The target was a nucleotidyl transferase AbiEii/AbiGii toxin family protein from the Terrabacteria group.

Target sequence: ECLVGVPAAVAVPCMTIPWQIAQKLHAVTAVLEEPKVNDRAHDLVDLQLLEGLLLDADLMPTRSACIAIFEARAQHPWPPRVATLPHWPLIYAGALEGLDHLELARTVDAAAQAVQRFVARIDRATKR

Starting minibinder sequence: SKRAAREIKARLEKFLEENNIPSIVQVRPHNGGWGLWIAVFEEHHEKMMAAFRRIAREWQEENQ

Predicted structure:
Amino acid sequence: ECLVGVPAAVAVPCMTIPWQIAQKLHAVTAVLEEPKVNDRAHDLVDLQLLEGLLLDADLMPTRSACIAIFEARAQHPWPPRVATLPHWPLIYAGALEGLDHLELARTVDAAAQAVQRFVARIDRATKR
Amino acid sequence: SKRAAREIKARLEKFLEENNIPSIVQVRPHNGGWGLWIAVFEEHHEKMMAAFRRIAREWQEENQ
Repeated sequence: ECLVGVPAAVAVPCMTIPWQIAQKLHAVTAVLEEPKVNDRAHDLVDLQLLEGLLLDADLMPTRSACIAIFEARAQHPWPPRVATLPHWPLIYAGALEGLDHLELARTVDAAAQAVQRFVARIDRATKR
Repeated sequence: SKRAAREIKARLEKFLEENNIPSIVQVRPHNGGWGLWIAVFEEHHEKMMAAFRRIAREWQEENQ
């Protein structure tokens, strides 16, 4: 629910799981103005883990959070295209360290496809 | 350190599993060092944070 520093752990306000999903989806799909480079490939691991945590849950709160964050940031539209960048295979492989036992995509391209499917699932939640 | 984050992760995961709290705990870069990304449902947040603080404190005392 939040990222805390170690060893100097500090309690910080944490976003709910729907808001974490929305923030990560926005960040991982952002096109940054040079010289900045999007290096958020680890969010593809995180999004797969978050989807697993929410397996049968109602996705309406997640959809609402996604729409709200993408509108507030006004940088790219909901739903986004999940694309990869040339430097991401190494970043993604590093993010998988110690996770061989989990059901995660093993390449960054497969991870992008899985997250694209998750985006579609979230977007379909409007009929509940 | 990364080693510290890994050890605290393992202890926190054990606590969360023993209490039947669905969770994600992963080591991530944080502010030039290492931290833990933790996700739990809101009803478990305070219990998780209390456990994390206790485990982190115990780790520090053991590894002065």

All structures and effects on binding described here were computed predictions, not measurements.

The first trial introduced Glu42Trp into the binder's second helix, and predicted affinity fell. The glutamate had only grazed target Glu1 and Thr16, and with tryptophan the binder could not be placed reliably. A bulky ring may have been hard to accommodate at this edge of the interface. The starting design remained the reference, the best design so far and the basis for the next trial.

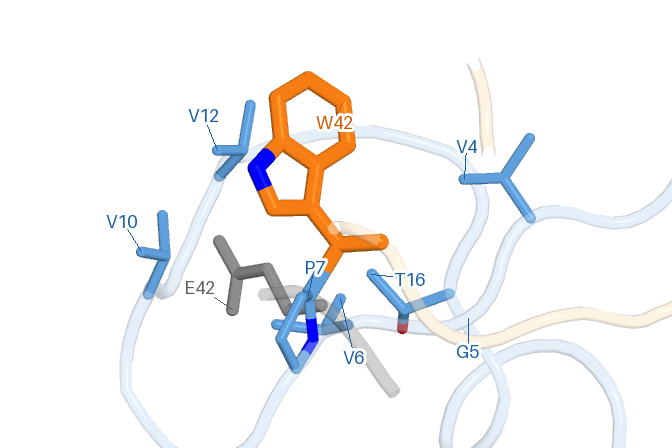
Glu42Trp near target Val10, Val12 and Thr16, with the old side chain in gray, the new one in orange and target residues in blue. In every panel, a dashed line is a polar contact in that particular model; only those that persist from model to model count as bonds in the text.

Gln26Arg + Ile38Val brought a predicted gain in trial 2. On the binder's first strand, Gln26 had rested against target Leu49, whereas the longer arginine reached Leu99 and hydrogen-bonded to the backbone of Ala95. On the second strand, position 38 gave up backbone hydrogen bonds with target Glu1 and Cys2 for a faint contact with Gln20. Arginine's reach was a plausible cause, although neither substitution was tested alone. This variant became the reference.

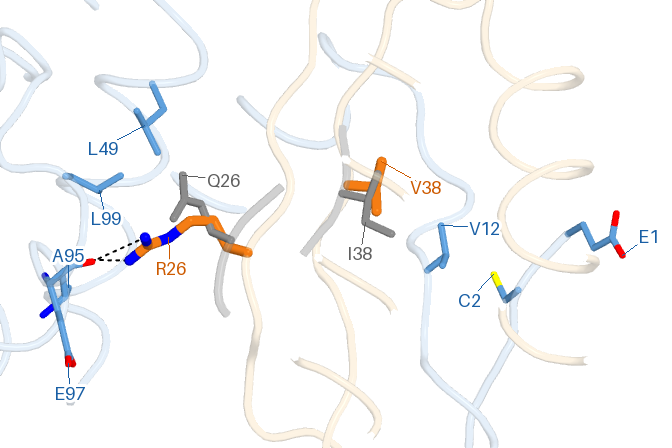
Gln26Arg and Ile38Val with target Glu1, Cys2, Leu49, Ala95 and Leu99.

In trial 3, Arg26His + Gln60Arg was predicted to be very harmful, and no dependable bound structure emerged. Histidine was probably too short to reproduce the contacts of Arg26 with target Ala95 and Leu99. Binder Gln60, in the second helix, had merely brushed target Ala8, so it had less to lose, but the two effects could not be separated.

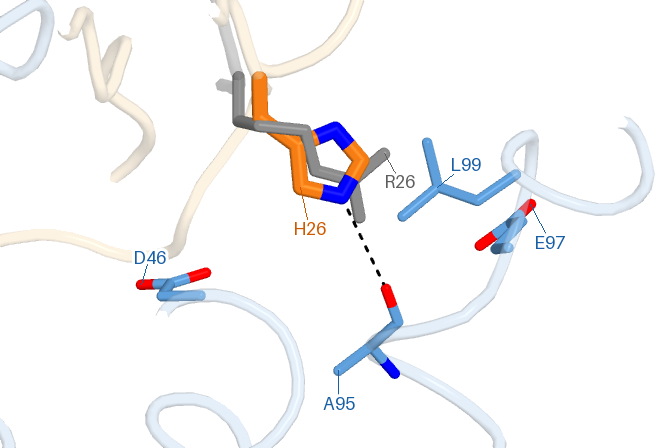
Arg26His with target Asp46, Ala95, Glu97 and Leu99.

Trial 4 combined Arg3Glu + Arg28Tyr + Gly35Tyr + Gln60Arg, for a large predicted loss. Binder Arg28 had formed a salt bridge with target Asp46; Tyr28 instead hydrogen-bonded to target Lys24 and lay against His42. Binder Arg26 took over the bridge and left target Leu99. Tyr35 added contacts with target Ala11 and Pro13, while Glu3 and Arg60 had no lasting partners. The new aromatic contacts apparently could not compensate for disturbing the arginines of the first strand.

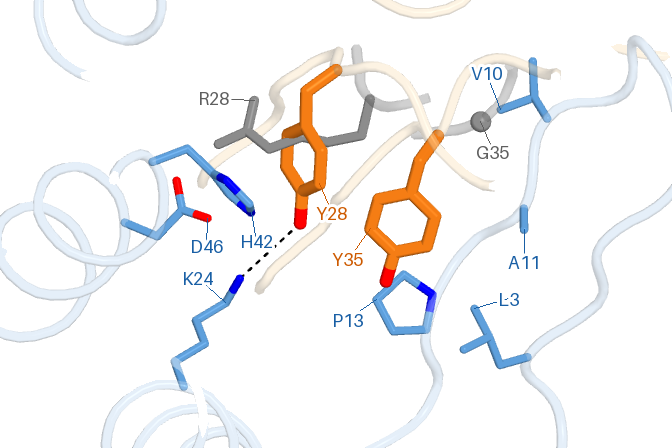
Arg28Tyr and Gly35Tyr with target Ala11, Pro13, Lys24, His42 and Asp46.

With His30Phe in trial 5, predicted affinity decreased. This loop histidine had made no persistent contact in the reference, whereas phenylalanine settled against target Leu3, Val4 and Gly5. The contacts did not explain the loss, but showed that added packing need not improve a design.

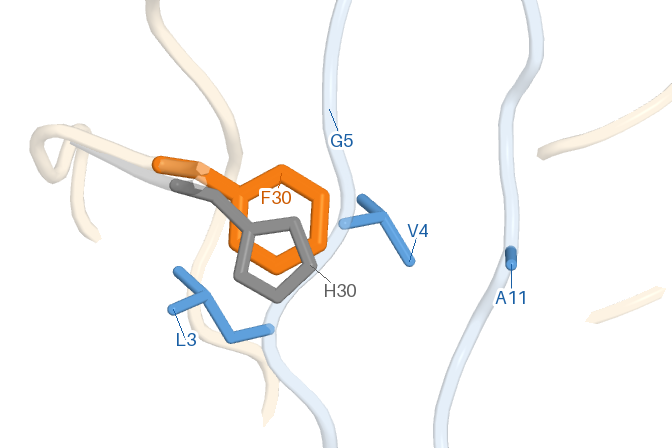
His30Phe beside target Leu3, Val4, Gly5 and Ala11.

Gly33Leu + Trp37His, in trial 6, made predicted affinity fall steeply and left the binder's placement uncertain. Trp37, on the second strand, had hydrogen-bonded to target Gln20 while lying against Lys24, Asp46 and Leu50. Histidine can also donate a hydrogen bond, but its smaller ring probably could not cover that surface. Binder Gly33 had no stable contact, although replacing a flexible glycine could have strained its loop.

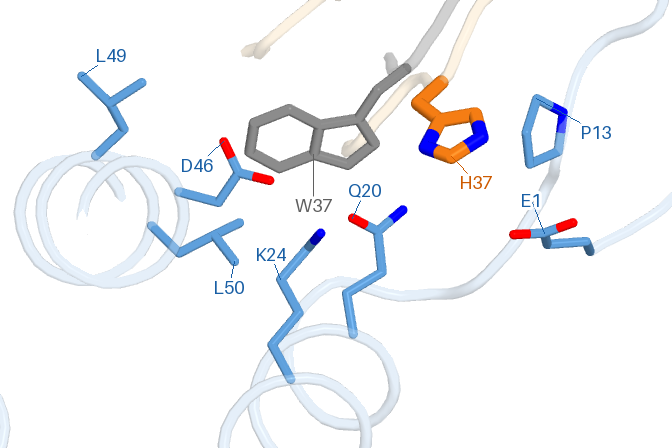
Trp37His among target Gln20, Lys24, Asp46 and Leu50.

Trial 7 tested Arg26His + Leu36Phe + Val38Ile + Ala39Arg, and the predicted loss was again large. No reliable complex was obtained. Besides removing the arginine that reached target Ala95, the set put a long, charged side chain where binder Ala39 had sat in light contact with target Ile17, Gln20, Leu50 and Leu53. That mostly nonpolar site may have suited arginine poorly, though added bulk at binder positions 36 and 38 could also have mattered.

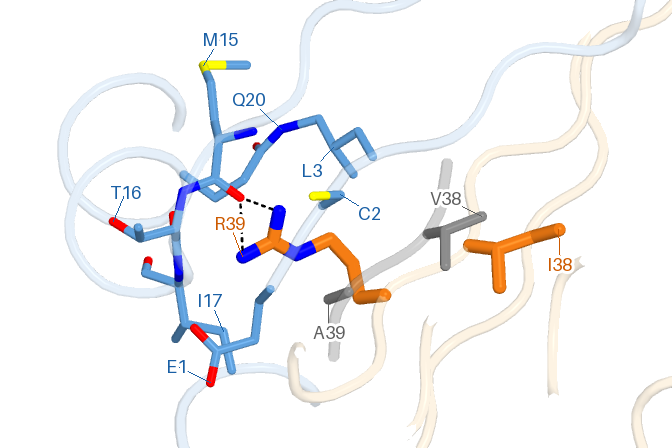
Ala39Arg and Val38Ile with target Met15, Thr16, Ile17 and Gln20.

Arg26Lys, alone in trial 8, was predicted to be harmful. Lysine kept the positive charge but lost the hydrogen bond to target Ala95 and only skimmed Leu49 and Leu99. A new hydrogen bond from the backbone of binder Val38 to target Gln20 did not make up the difference. Position 26 therefore seemed to depend on arginine's length and guanidinium group, beyond charge alone.

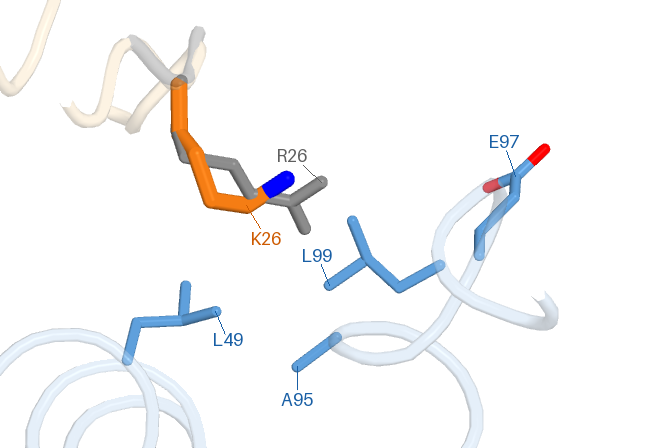
Arg26Lys with target Leu49, Ala95, Glu97 and Leu99.

In trial 9, Arg28Lys + Leu36Tyr lowered predicted affinity. Lys28 preserved the salt bridge with target Asp46 but brought its charge close to target Lys24, a possible source of repulsion. Binder Arg26 also paired with Asp46 and withdrew from target Leu99, as in trial 4. Neither leucine nor tyrosine at position 36 made a steady contact, leaving that substitution's share unclear.

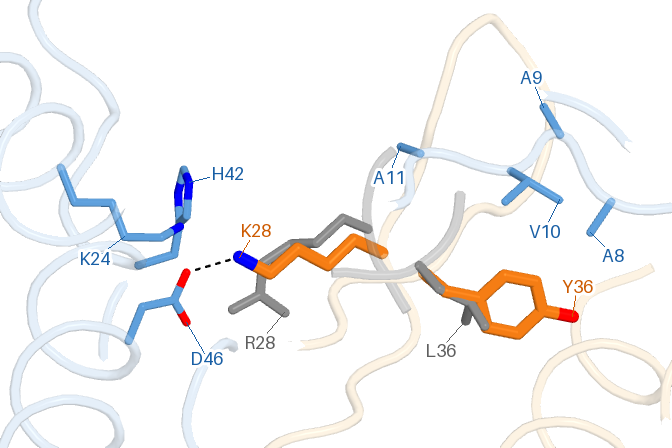
Arg28Lys and Leu36Tyr with target Val10, Ala11, Lys24, His42 and Asp46.

Arg53Gln was predicted to be harmless in trial 10, with essentially no change. Neither side chain engaged the target consistently from this position on the second helix, which probably explained the tolerance. The reference kept its arginine.

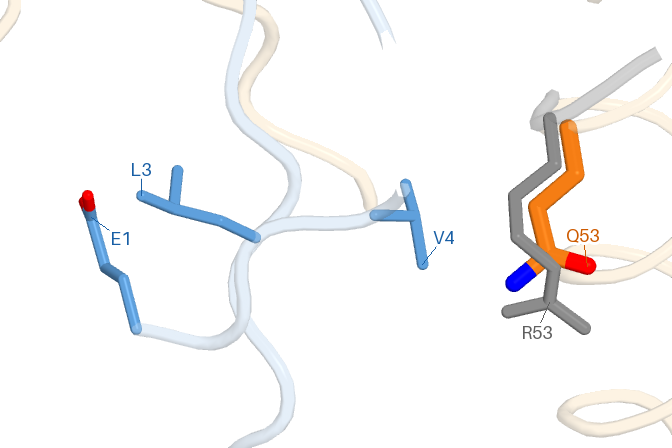
Arg53Gln with target Glu1, Leu3 and Val4.

Trial 11 introduced Trp34Asn + Trp37Arg + Val38Leu + Phe52Asp, and predicted affinity decreased sharply, with no trustworthy binding geometry. The indole that had joined binder position 37 to target Gln20, Lys24, Asp46 and Leu50 was again removed, this time for a cation that Lys24 might repel. The other replaced residues had made little or no contact, but aspartate in place of Phe52 may also have destabilized the binder's fold.

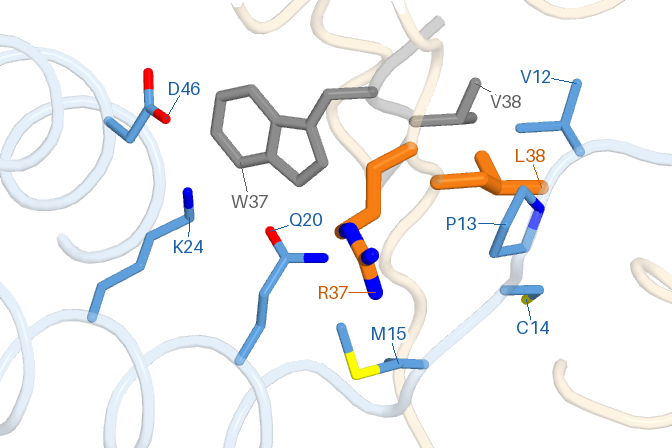
Trp37Arg and Val38Leu with target Pro13, Gln20, Lys24 and Asp46.

The single substitution Leu36Gln produced a large predicted loss in trial 12, and the binder no longer found a well-defined position. Leu36 had no sustained target contact in the reference, so lost contacts offered no explanation. A nonpolar side chain here may have supported the strand carrying its neighbor Trp37.

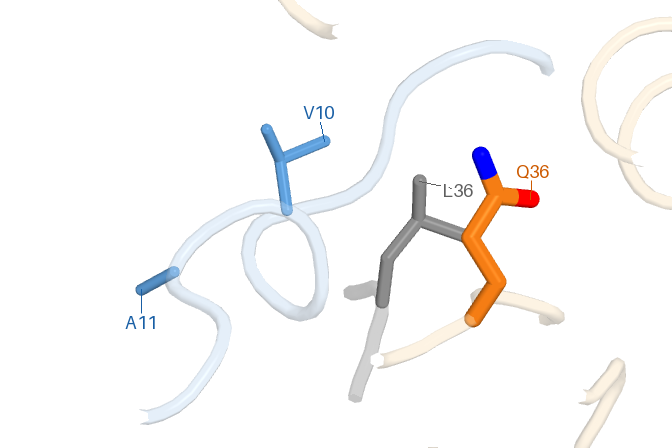
Leu36Gln beside target Val10 and Ala11.

Trial 13 combined Ala5Met + Asn31Asp + Trp34Asp + Gln60Arg, and predicted affinity rose. Arg60 packed against target Val6, where glutamine had only brushed Ala8. Met5 and Asp34 lightly touched target Ala9 and Val10, the faint contacts of Trp34 with target Gly5 and Val6 disappeared, and Asp31 had no regular partner. Elsewhere, binder Arg26 added packing against target Leu49, and Arg28 against target His42 and Asp46. The gain may have reflected better seating overall and could not be assigned to one substitution; Gln60Arg had also appeared in two losing sets. All four entered the new reference.

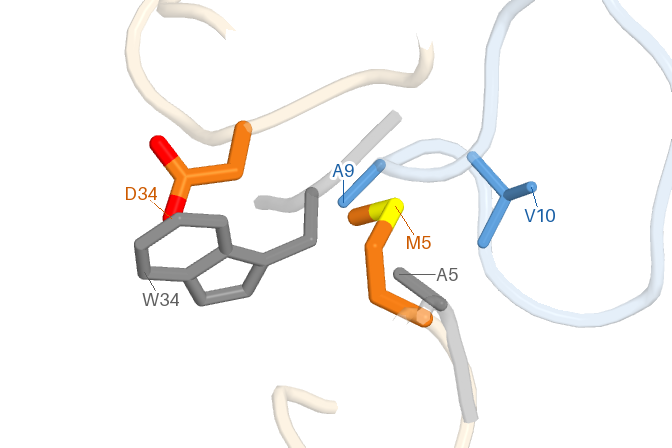
Trp34Asp and Ala5Met beside target Ala9 and Val10.

Phe41Arg was predicted to be harmful in trial 14. From a binder loop, the phenylalanine had covered a hydrophobic patch formed by target Ile17, Leu53 and Leu54. Arginine replaced that packing with a hydrogen bond to the Leu53 backbone, and binder Arg26 lost its hold on target Leu49. A polar bond was apparently poor compensation for uncovering nonpolar surface.

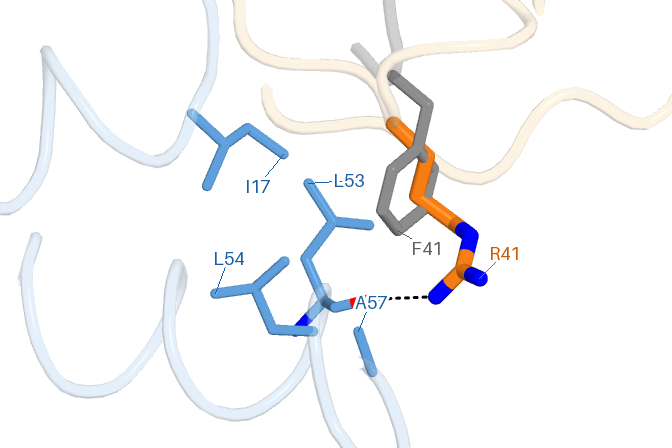
Phe41Arg with target Ile17, Leu53, Leu54 and Ala57.

With His30Asn + Leu36Gln in trial 15, predicted affinity fell heavily. In the reference, both positions now engaged target Ala11, His30 through packing and Leu36 through a hydrogen bond between backbones. The variant adopted a different pose, with Asn30 lacking a stable partner and Gln36 just reaching target Ala72. Since glutamine can make the same backbone bond, this result and trial 12 suggested that the leucine side chain helped hold the strand in place.

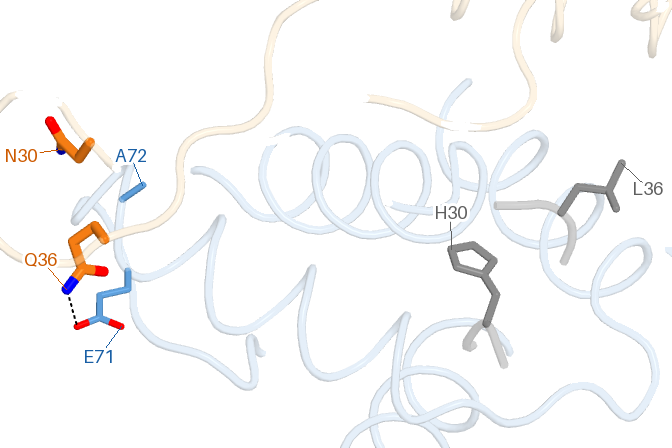
Leu36Gln and His30Asn with target Glu71 and Ala72, the reference binder overlaid on the variant's pose.

Trial 16 paired Trp37Gln + Arg60Val, which was predicted to be strongly harmful and gave no convincing complex. Trp37 had been bedded against target Pro13, Lys24, Asp46 and Leu50 while hydrogen-bonding to Gln20, and Arg60 had leaned on target Val6. Glutamine offered hydrogen bonding without a broad ring. Every replacement of Trp37 had accompanied a large predicted loss, suggesting an anchoring role, although none was made in isolation.

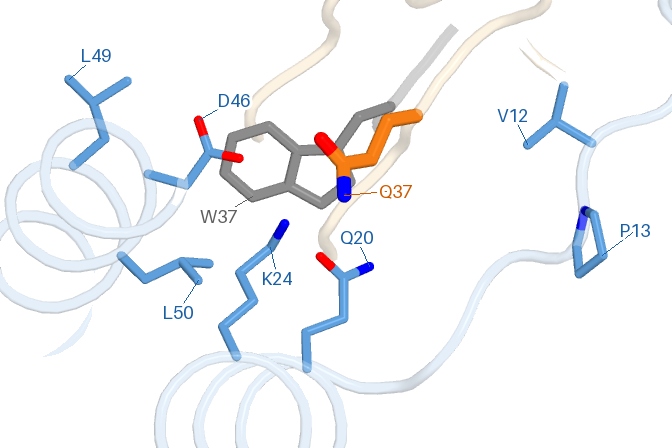
Trp37Gln among target Pro13, Gln20, Lys24, Asp46 and Leu50.

Phe41Arg + Arg60Leu gave a large predicted loss in trial 17. Arg41 hydrogen-bonded to the backbones of target Leu53 and Leu54 and lay against Leu53, but lacked phenylalanine's packing with Ile17 and Leu54. Binder Arg26 again lost target Leu49, and position 60 shifted from target Val6 to Pro7. The loss exceeded that of Phe41Arg alone, implying that leucine served less well than arginine at position 60 in this setting.

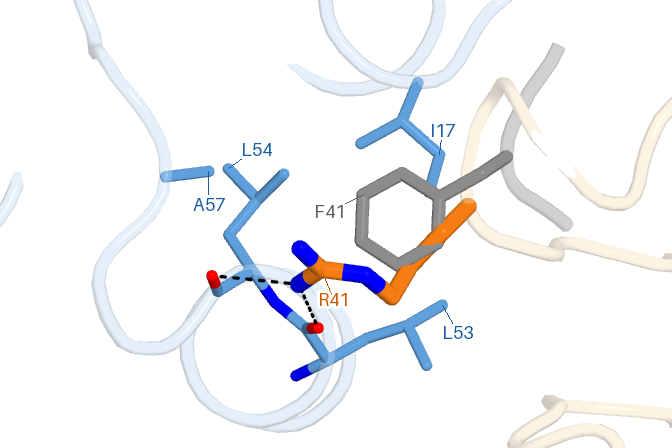
Phe41Arg, as modelled in trial 17, beside target Ile17, Leu53 and Leu54.

In trial 18, Ser23Ala + Asp34Asn + Arg53Met + Arg60Ala decreased predicted affinity. Binder position 23 kept its marginal contact with target Leu53, position 34 still grazed target Ala9 but no longer Val10, and binder position 53 stayed disengaged. The clearest change was that Ala60 scarcely reached target Val6. Losing arginine's long aliphatic stem was a reasonable, though unisolated, explanation.

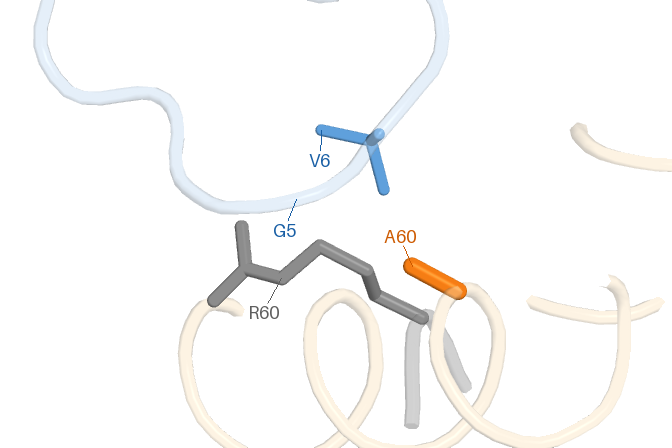
Arg60Ala beside target Gly5 and Val6.

Met48Leu, in trial 19, was predicted to be helpful. From the second helix, methionine had contacted target Val12, and leucine engaged both Val12 and Pro13. Binder Leu36 also gained packing against target Val10, Val38 against target Pro13, and Arg28 hydrogen-bonded to the backbone of target Ala95. The branched side chain probably fitted this nonpolar loop more closely and let other residues settle with it. The substitution was kept.

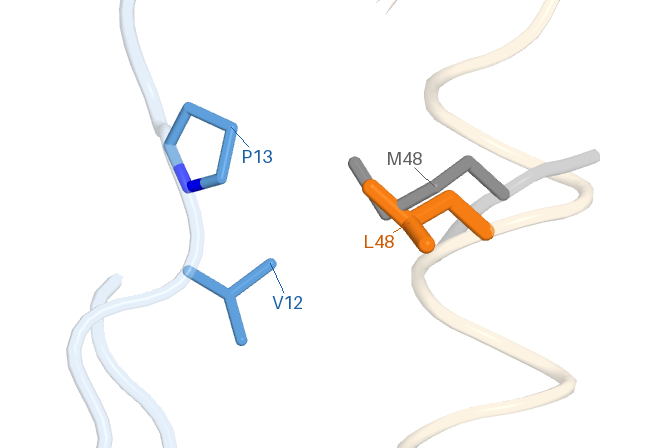
Met48Leu beside target Val12 and Pro13.

The best design overall thus carried Ala5Met + Gln26Arg + Asn31Asp + Trp34Asp + Ile38Val + Met48Leu + Gln60Arg. Its predicted affinity was far above that of the starting design, and its interface was modelled with confidence.

Final sequence: SKRAMREIKARLEKFLEENNIPSIVRVRPHDGGDGLWVAVFEEHHEKLMAAFRRIAREWREENQ

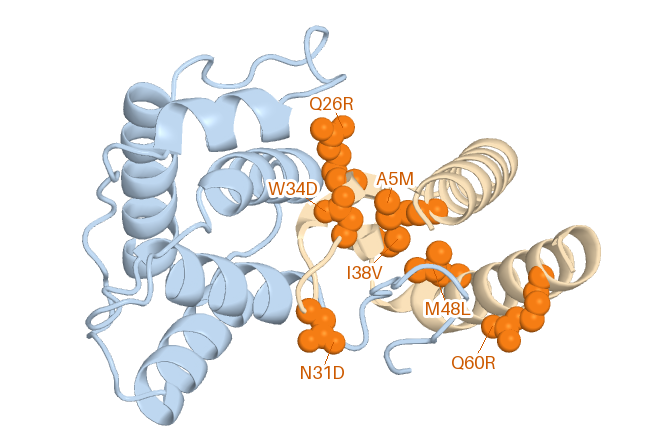
The whole final complex, with the target in pale blue, the binder in pale orange and side chains that differ from the start as orange spheres.

Against the target's helices, the predictions favored aromatic anchors and a pair of arginines. Binder position 37 appeared to need tryptophan, which combined a hydrogen bond to target Gln20 with broad packing against Lys24, Asp46 and Leu50. Binder Phe41 and Ile24 supplied nonpolar cover for target Ile17, Leu49, Leu50 and Leu53. Arginine was preferred at position 26, reaching the backbones of target Ala95 and Glu97, and at position 28, forming the salt bridge with target Asp46.

Along the target's loop from Val6 to Pro13, the predictions favored closely fitting hydrophobic side chains: binder Leu36, Val38 and Leu48, alongside Met49, Phe52, Ala56 and Trp59. Leu36 also paired its backbone with target Ala11. Arginine at binder position 60 was a more tentative preference, since it was not among the final contacts, and position 53 tolerated glutamine.

The predictions argued against replacing binder Trp37, putting polar side chains at positions 36 or 41, and treating lysine as equivalent to arginine at positions 26 and 28. They also disfavored phenylalanine at position 30 and tryptophan at position 42, suggesting that this target rewarded the fit of a hydrophobic side chain more than its size.